Editing a nanobody against a rhodanese-like domain

A methionine on a target helix, flanked by a glutamine and a cysteine, offers a flexible, greasy side chain for a binder to surround. The target is a rhodanese-like domain-containing protein from the Bacteroidota/Chlorobiota group. All structures and outcomes here are computed, so even plausible effects on binding remain unmeasured predictions.

Target sequence: MKIDNIDPHRFKALLETGEYELIDVRTKQEYDKARLDDCLLIDAYDSEFQENINKLDKEKKFLIYCRSGSRSMMTLQLMQMCGFKEAYDLKGGILSWSRQGFEVKK

Starting nanobody: QVQLQESGGGLVEAGGSLRLSCLGSGLLSLFQPMGWFRQAPGKEREFVASINRNGDITNYADSVKGRFTISRDNAKNTVYLQMSSLKPEDTAVYYCAGTGERARIVWGQGTQVTVSS

Predicted structure:
């Protein structure tokens, strides 16, 4: 099982491989305003969040992010509990991504 | 505070069966996934099985599919692992896992399972 909290440069490199499913765990309002890319949105505050994560294909590889890293770190721990094979979250979230000068979609 | 207590480990011959139990105490969220992990000597802790709050979604490591069954009894705050067709490769310390505060994984103390050939 490969689970880790990674910096924006590493996250970007993995995203660019095309091998990972990107998941935004913020609110729809946050997503609509700015995002890393068009991707699956699973709101960490949703009452069904744990079920929504647990329905994902455990054989796929995932990249998870939120605003500042807190929600995505929680998501990684849930994914570890559910037997996911490989997932990484973005250290410092989209805020850290933006500070590196990396592109966001609006 | 969440606390987990495993029981049911022991020595068993290859091909045999064993049932592990995990009793939760404290404010363990019964609405969160629980599971089993194992750690063999000199190896990292690995996922074995998990079960969601309602018991209707289960996940298994490939190495145990078809041989192990996870279940839960929420009235008793207990999660079970029924192990069948045991192999020497299943020898490990088995840990119950639950979700504590701030979504941290909470571990039990572990129970030794030894499968002799």
């Amino acid at each position: 099982m490969k689970i880790d909290n990674i910096d924006p440069h590493r996250f970007k490199a993995l995203l660019e491989t095309g091998e990972y499913e990107l998941i935004d765990v913020r609110t729809k309002q946050e997503y609509d305003k700015a995002r890393l890319d068009d991707c699956l949105l699973i709101d960490a505050y949703d009452s069904e969040f744990q079920e929504n994560i647990n329905k994902l294909d455990k054989e796929k590889k995932f990249l998870i992010y939120c605003r500042s890293g807190s929600r995505s770190m929680m998501t990684l721990q849930l994914m570890q509990m559910c037997g996911f094979k490989e997932a990484y979250d973005l250290k410092g979230g989209i805020l850290s991504w933006s500070r590196q000068g990396f592109e966001v979609k609006k | 505070q969440v606390q987990l207590q495993e029981s049911g480990g022991g020595l068993v011959e290859a091909g045999g069966s064993l049932r592990l139990s995990c009793l939760g105490s404290g404010l363990l969220s019964l609405f969160q996934p629980m599971g089993w992990f194992r750690q063999a000597p000199g190896k990292e802790r690995e996922f074995v099985a998990s079960i969601n709050r309602n018991g209707d979604i289960t996940n298994y490591a490939d190495s145990v599919k078809g041989r192990f069954t996870i279940s839960r009894d929420n009235a008793k705050n207990t999660v079970y692992l029924q192990m069948s067709s045991l192999k020497p490769e299943d020898t490990a310390v088995y840990y119950c896992a639950g979700t504590g505060e701030r979504a941290r994984i909470v571990w039990g103390q572990g129970t030794q399972v030894t499968v002799s050939s």

Numbering is sequential along each chain, with no antibody scheme applied. That methionine is target Met81, initially met by binder Phe37, Ser50, Ala97 and Ile105. Every edit is in the binder, whose variable loops are CDR1, CDR2 and CDR3. Each variant is built on the running best and compared with it.

Variant 1 is p.Ser50Arg + p.Ala103Phe + p.Arg104Tyr. Ser50 in CDR2 hydrogen-bonds to the target's Met81 backbone; in CDR3, Ala103 rests on target Met74 and Arg104 grazes target Gln77. The result is a predicted loss. Arg50 keeps the bond and Phe103 reaches target Ala44 and Phe49, but the pose shifts, pulling framework Phe47 off target Cys82 and Gly83. The added bulk may fit poorly.

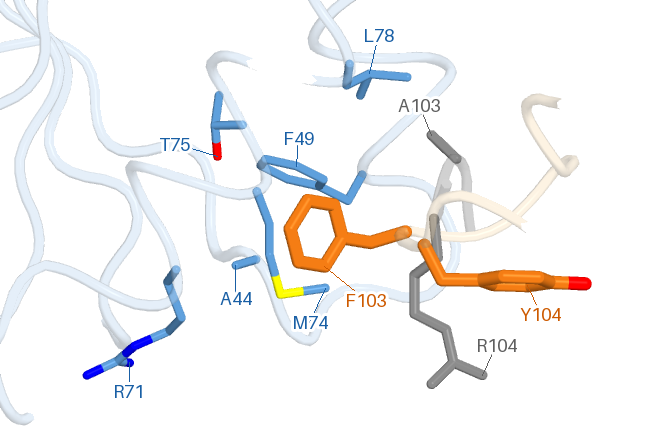
Edits p.Ala103Phe + p.Arg104Tyr near target Ala44, Phe49 and Met74, with the old binder laid onto the new pose, old side chains gray, new ones orange and target residues blue. Throughout, dashed lines are the polar contacts of just the one model drawn; some don't hold up in repeat predictions, and the text doesn't count them.

Variant 2 combines p.Pro33Ile + p.Arg104Pro + p.Ile105Leu. Pro33 in CDR1 lies against target Leu78, Arg104 is peripheral, and Ile105 in CDR3 covers target Gln80 and Met81. Predicted binding is about unchanged. Ile33 adds target Gln50 and Met81, and Leu105 adds target Gln77, but hydrogen bonds from binder Asn52 and Asn59 disappear, perhaps cancelling the extra packing.

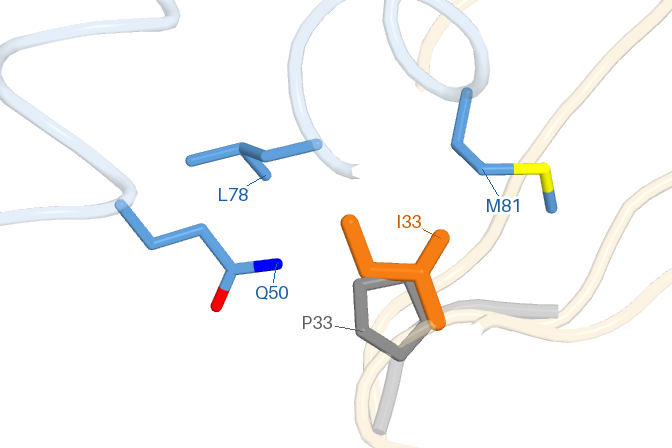
Edit p.Pro33Ile beside target Gln50, Leu78 and Met81, with the old binder laid onto the new pose.

Variant 3, p.Thr99Pro + p.Arg104Gly, replaces CDR3 residues that only brush target Met81 and Gln77, respectively. It is expected to be a much weaker binder. No reliable pose emerges. Proline restricts a backbone and glycine loosens it, so a disturbed loop is one possible cause.

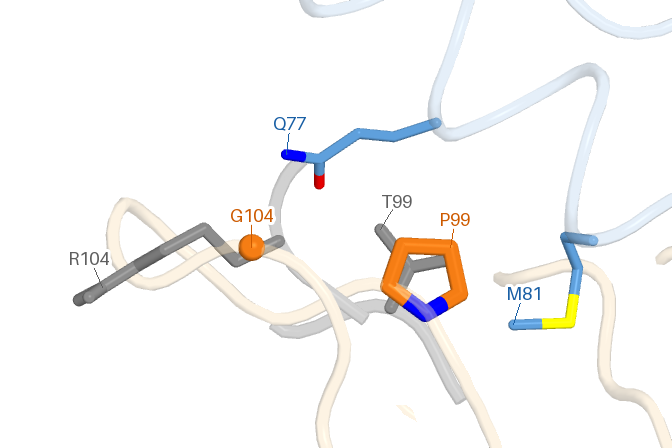
Edits p.Thr99Pro + p.Arg104Gly near target Gln77 and Met81, laid onto the earlier pose.

Variant 4 carries p.Arg53Ile + p.Arg104Tyr. Arg53 in CDR2 has no lasting target contact, and Arg104 skims target Gln77. Neither gain nor loss is predicted. The pose shifts, with binder Phe47 trading target Cys82 and Gly83 for Gln80 and Met81. Neither new side chain settles on the target, suggesting that these positions contribute little directly.

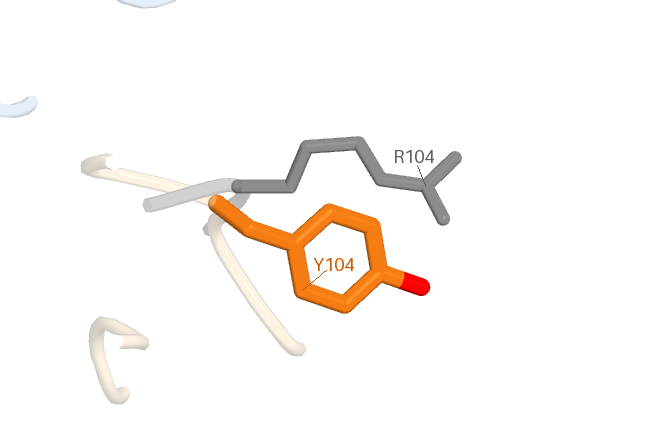
Edit p.Arg104Tyr, with the old binder laid onto the new pose and no target residue close enough to draw.

Variant 5 is p.Asn59Ser + p.Ala97Leu. Asn59, at the end of CDR2, hydrogen-bonds to target Asn54, Lys58 and the Cys82 backbone, while Ala97 in CDR3 sits against target Met81. A large predicted loss follows, with no dependable pose. Serine may be too short to maintain those bonds, or leucine may crowd the methionine.

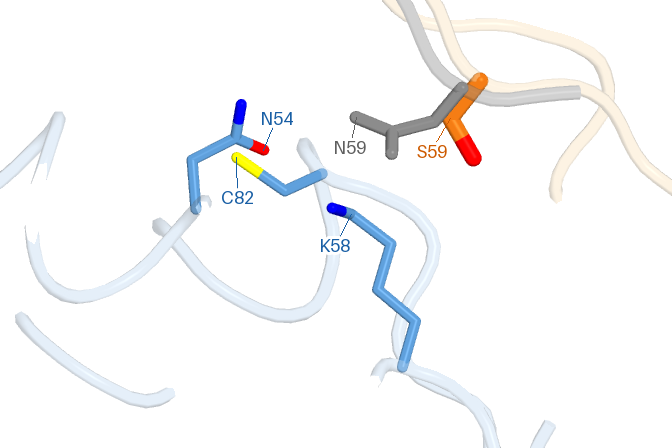
Edit p.Asn59Ser beside target Asn54, Lys58 and Cys82.

Variant 6 pairs p.Gly98Ser + p.Ile105Leu in CDR3, where Gly98 grazes target Met81 and Ile105 leans on target Gln80 and Met81. This is expected to be a far weaker binder, and its placement is uncertain. Leu105 was tolerated in variant 2, so suspicion falls on Ser98 or the combination.

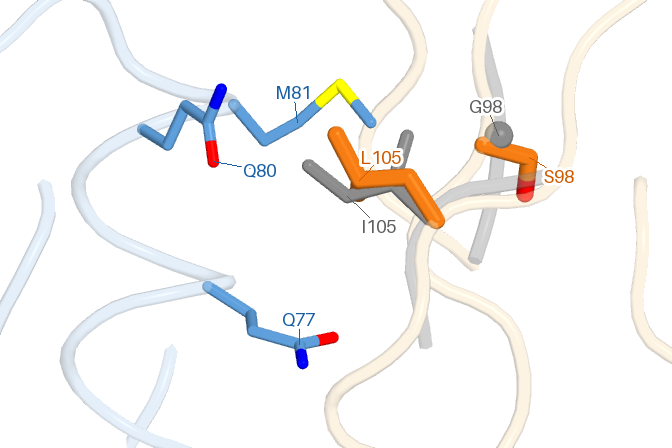
Edits p.Gly98Ser + p.Ile105Leu near target Gln77, Gln80 and Met81, laid onto the earlier pose.

Variant 7, p.Gly98Gln + p.Ala103Gly, alters the same glycine and the alanine resting on target Met74. The outcome is a predicted loss. Gln98 still only brushes target Met81, Gly103 makes glancing contacts, and binder Asn52 loses its hydrogen bond to target Glu51. The longer side chain seems to bring nothing in return.

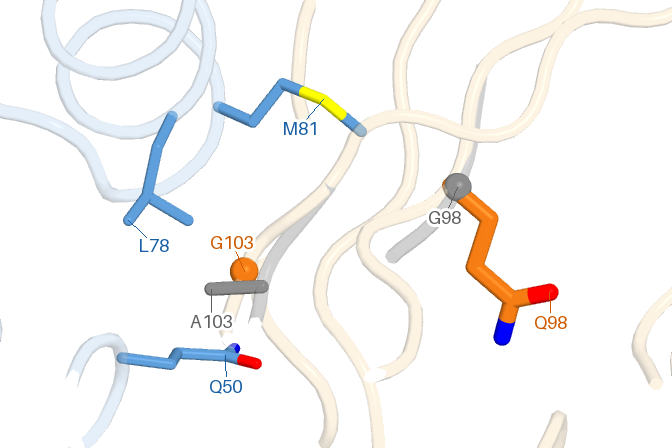
Edits p.Gly98Gln + p.Ala103Gly near target Gln50, Leu78 and Met81, with the old binder laid onto the new pose.

Variant 8 is p.Gln32Leu + p.Pro33Ile + p.Ala103Gly. In CDR1, Gln32 skims target Gln50 and Pro33 meets target Leu78; Ala103 touches target Met74. It is expected to be a stronger binder and becomes the running best. Leu32 now rests on target Gln50, Ile33 reaches target Asn54 and Met81, and binder Phe47 also joins Met81. Fuller nonpolar packing probably helps, though no edit can be credited alone.

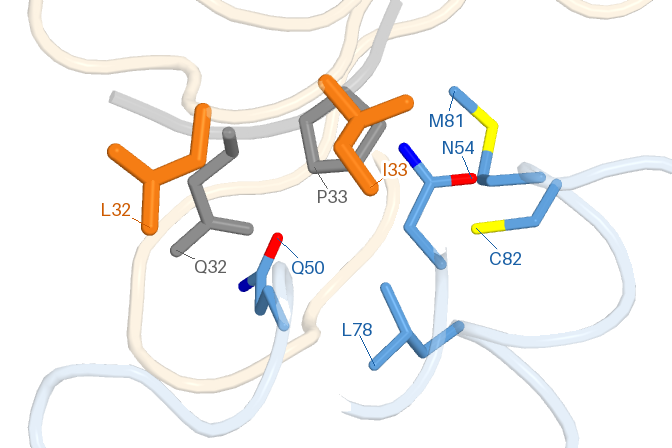
Edits p.Gln32Leu + p.Pro33Ile beside target Gln50, Asn54, Leu78 and Met81.

Variant 9, p.Ala97Asp + p.Thr99Val, changes two CDR3 residues that both lie against target Met81 in the running best. The predicted loss is large, and no trustworthy pose is found. Burying aspartate's charge against methionine would be costly, making it the likelier cause.

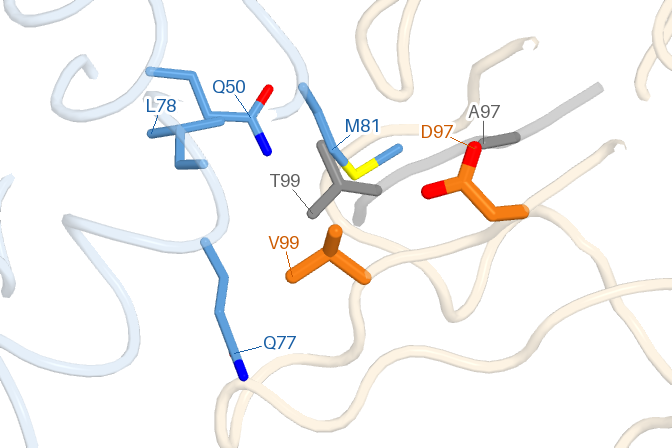
Edits p.Ala97Asp + p.Thr99Val near target Gln77, Leu78 and Met81.

Variant 10 carries p.Ser50Thr + p.Gly100Asn. Ser50 bonds to the target's Met81 backbone, and the backbone of Gly100 in CDR3 bonds to target Gln50. A much weaker binder is expected. The pose is unresolved; threonine's extra methyl might obstruct the first bond, or asparagine might reshape the loop making the second.

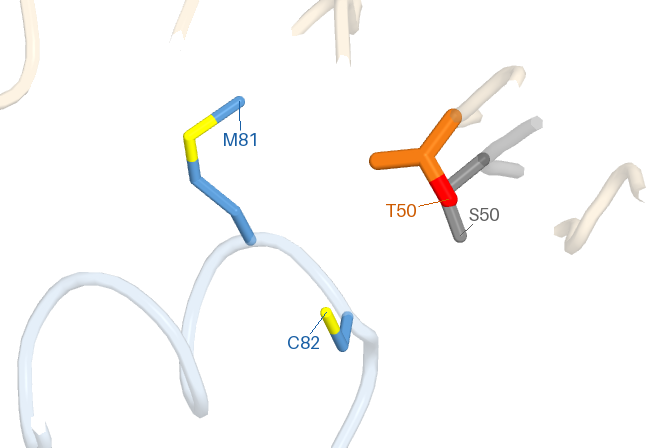
Edit p.Ser50Thr beside target Met81 and Cys82.

Variant 11 is p.Ile33Val + p.Thr99Leu. Ile33 contacts target Asn54 and Met81, and Thr99 contacts the same methionine. A predicted gain makes this the running best. Val33 keeps Met81, while Leu99 spreads across target Met74, Gln77, Leu78 and Met81. Leucine plausibly suits this largely nonpolar helix face better than threonine, and the smaller valine may leave it room.

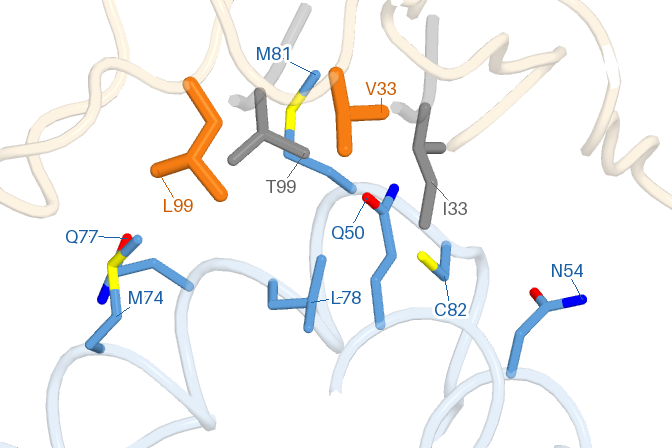
Edits p.Ile33Val + p.Thr99Leu among target Met74, Gln77, Leu78 and Met81.

Variant 12, p.Leu32Ile + p.Val33Ile, edits CDR1, where Leu32 now only brushes target Gln50 and Met74, and Val33 touches target Met81. It is expected to be a weaker binder. In a different pose, Ile32 meets target Gln50 and Ile33 covers target Met74, Gln77, Leu78 and Met81. Ile33 may be competing for the surface that binder Leu99 occupied.

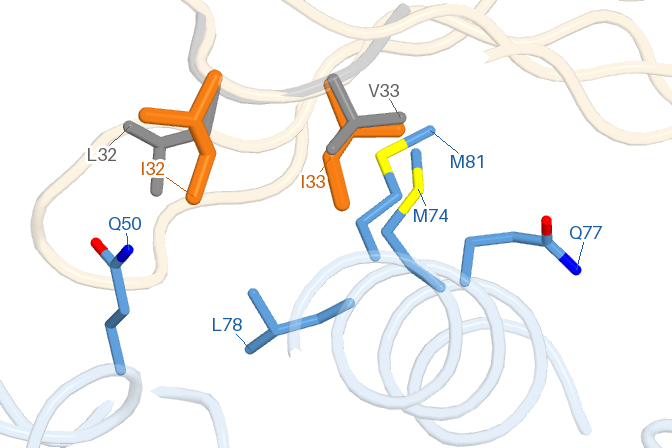
Edits p.Leu32Ile + p.Val33Ile near target Gln50, Leu78 and Met81, with the old binder laid onto the new pose.

Variant 13 combines p.Leu32Ile + p.Asn52Ser. Leu32 and the CDR2 residue Asn52 both lie at the fringe of target Gln50. The outcome is a large predicted loss. The binder again sits differently, with Ile32 on target Gln50 and Ser52 on target Met81. Both rearranged variants share Ile32, hinting that branching next to the backbone is unwelcome there.

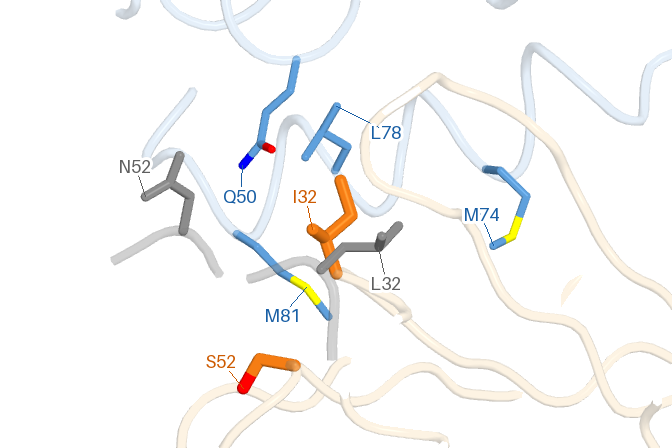
Edits p.Leu32Ile + p.Asn52Ser near target Gln50 and Met81.

Variant 14 is p.Asn52Ser + p.Gly100Asn, replacing residues that graze target Gln50 and Met74, respectively. It is expected to be a stronger binder and takes over as the running best. The new residues stay just as peripheral, and binder Leu99 loses target Met81, so the contacts do not explain the gain. Each edit appeared earlier in a predicted loss, which points to its partner or background there.

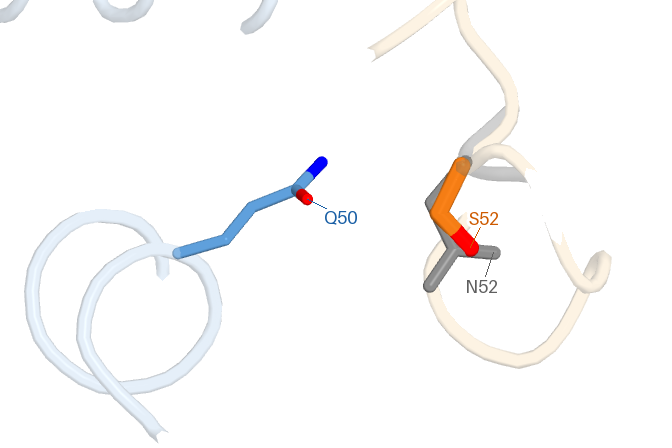
Edit p.Asn52Ser beside target Gln50.

Variant 15 carries p.Gly98Leu + p.Leu99Phe + p.Ile105Asn. Gly98 skims target Met81, Leu99 covers target Gln77 and Leu78, and Ile105 covers target Gln80 and Met81. Predicted binding stays about level. Leu98 remains marginal, Phe99 extends to target Gln50, Met74 and Met81, and Asn105 hydrogen-bonds to target Gln77 and Gln80. Those bonds may merely repay the cost of shedding water, and binder Phe47 loses target Met81.

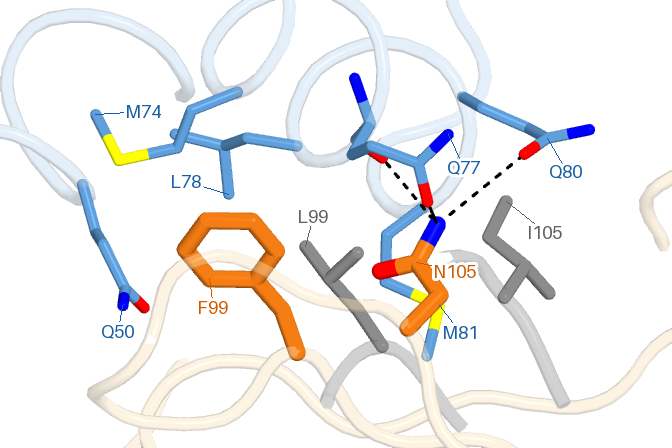
Edits p.Leu99Phe + p.Ile105Asn among target Gln77, Leu78, Gln80 and Met81.

Variant 16 is p.Ser52Lys + p.Asn59Leu. Ser52 brushes target Gln50, while Asn59 bonds to target Asn54 and Lys58 and touches Cys82. A large loss is predicted. Lys52 makes only glancing contacts, Leu59 keeps just Cys82, and binder Ile57 leaves target Glu51 and Asn54. Leucine's side chain cannot hydrogen-bond, which probably frees this edge of the interface.

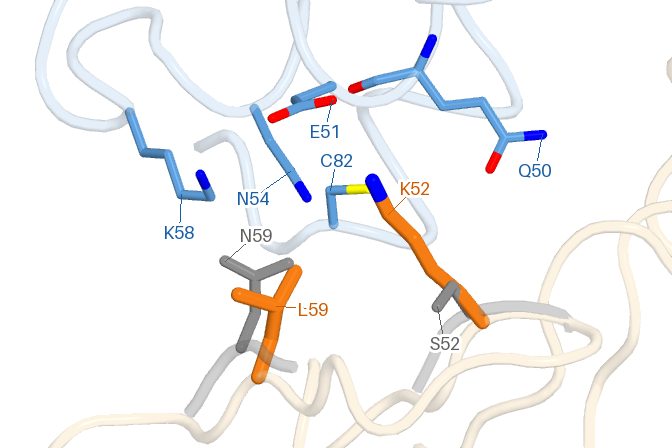
Edits p.Ser52Lys + p.Asn59Leu near target Glu51, Asn54, Lys58 and Cys82.

Variant 17 pairs p.Gly35Ala + p.Ile105Val. Gly35 in CDR1 grazes target Met81, and Ile105 lies on target Gln80 and Met81. It is expected to be a far weaker binder. Both new residues meet target Met74 instead. An added methyl at 35, a shorter side chain at 105, or both may spoil the fit around Met81.

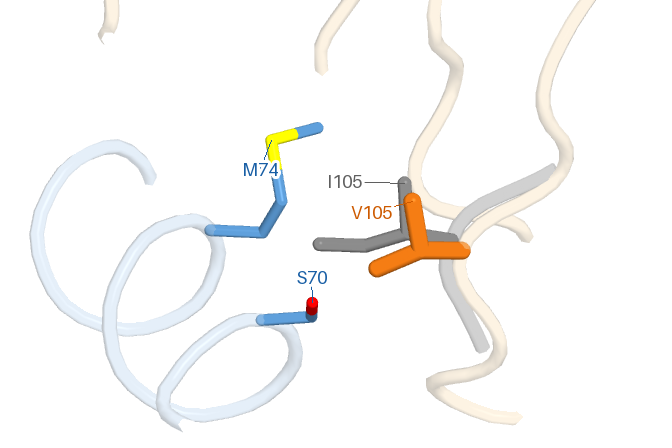
Edit p.Ile105Val near target Ser70 and Met74, with the old binder laid onto the new pose.

Variant 18 is p.Asn100Ser + p.Ile105Thr. Asn100 skims target Met74, and Ile105 holds target Gln80 and Met81. The predicted loss is large. The pose changes, leaving Ser100 without a stable contact and Thr105 on target Met74. Like valine, threonine is short and branched, and may not reach its former partners.

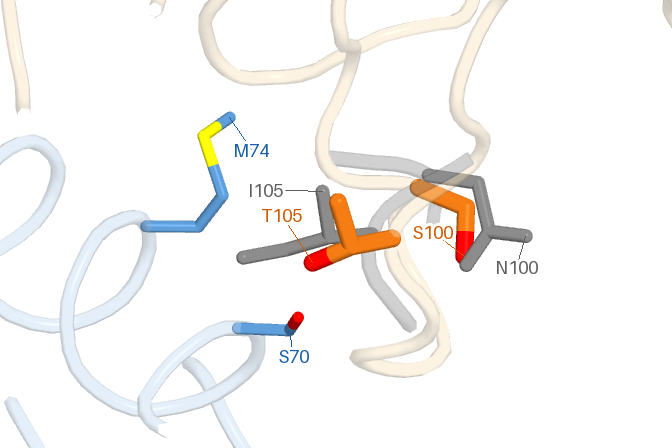
Edits p.Asn100Ser + p.Ile105Thr near target Ser70 and Met74, with the old binder laid onto the new pose.

The overall best is variant 14, carrying p.Gln32Leu + p.Pro33Val + p.Asn52Ser + p.Thr99Leu + p.Gly100Asn + p.Ala103Gly relative to the start. It is expected to be a much stronger binder than the starting nanobody, and its interface is modelled with confidence.

Final sequence: QVQLQESGGGLVEAGGSLRLSCLGSGLLSLFLVMGWFRQAPGKEREFVASISRNGDITNYADSVKGRFTISRDNAKNTVYLQMSSLKPEDTAVYYCAGLNERGRIVWGQGTQVTVSS

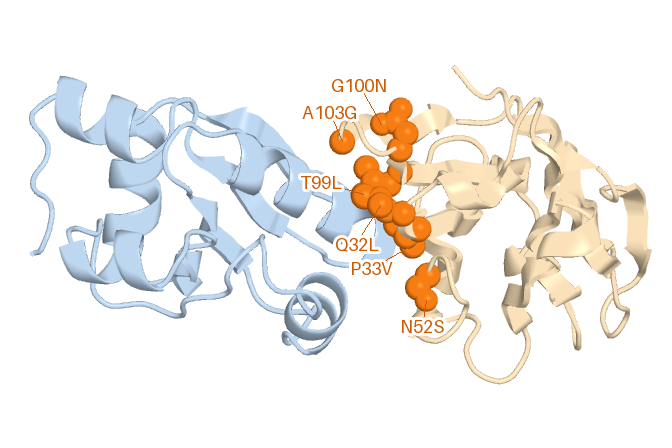
The whole final complex, with the target pale blue, the binder pale orange and side chains that differ from the start as orange spheres.

The predictions favor a nonpolar enclosure for target Met81, built from binder Val33, Phe37, Phe47, Ala97 and Ile105, with Leu99 on neighboring target Gln77 and Leu78. They favor small polar Ser50 bonding to the target's Met81 backbone, and the amide of Asn59 bonding to target Asn54 and Lys58, with binder Ile57 resting alongside. Position 105 appears to need enough reach, since leucine and asparagine occur in variants with no predicted loss, whereas valine and threonine do not.

With the caution that edits always came in groups, the predictions argue against bulk or charge at binder position 97, losing the amide at 59, isoleucine at 32, proline at 99, and replacing Ser50 or Gly35. Extra contacts alone are a poor guide, especially when they move the binder off its seat around target Met81.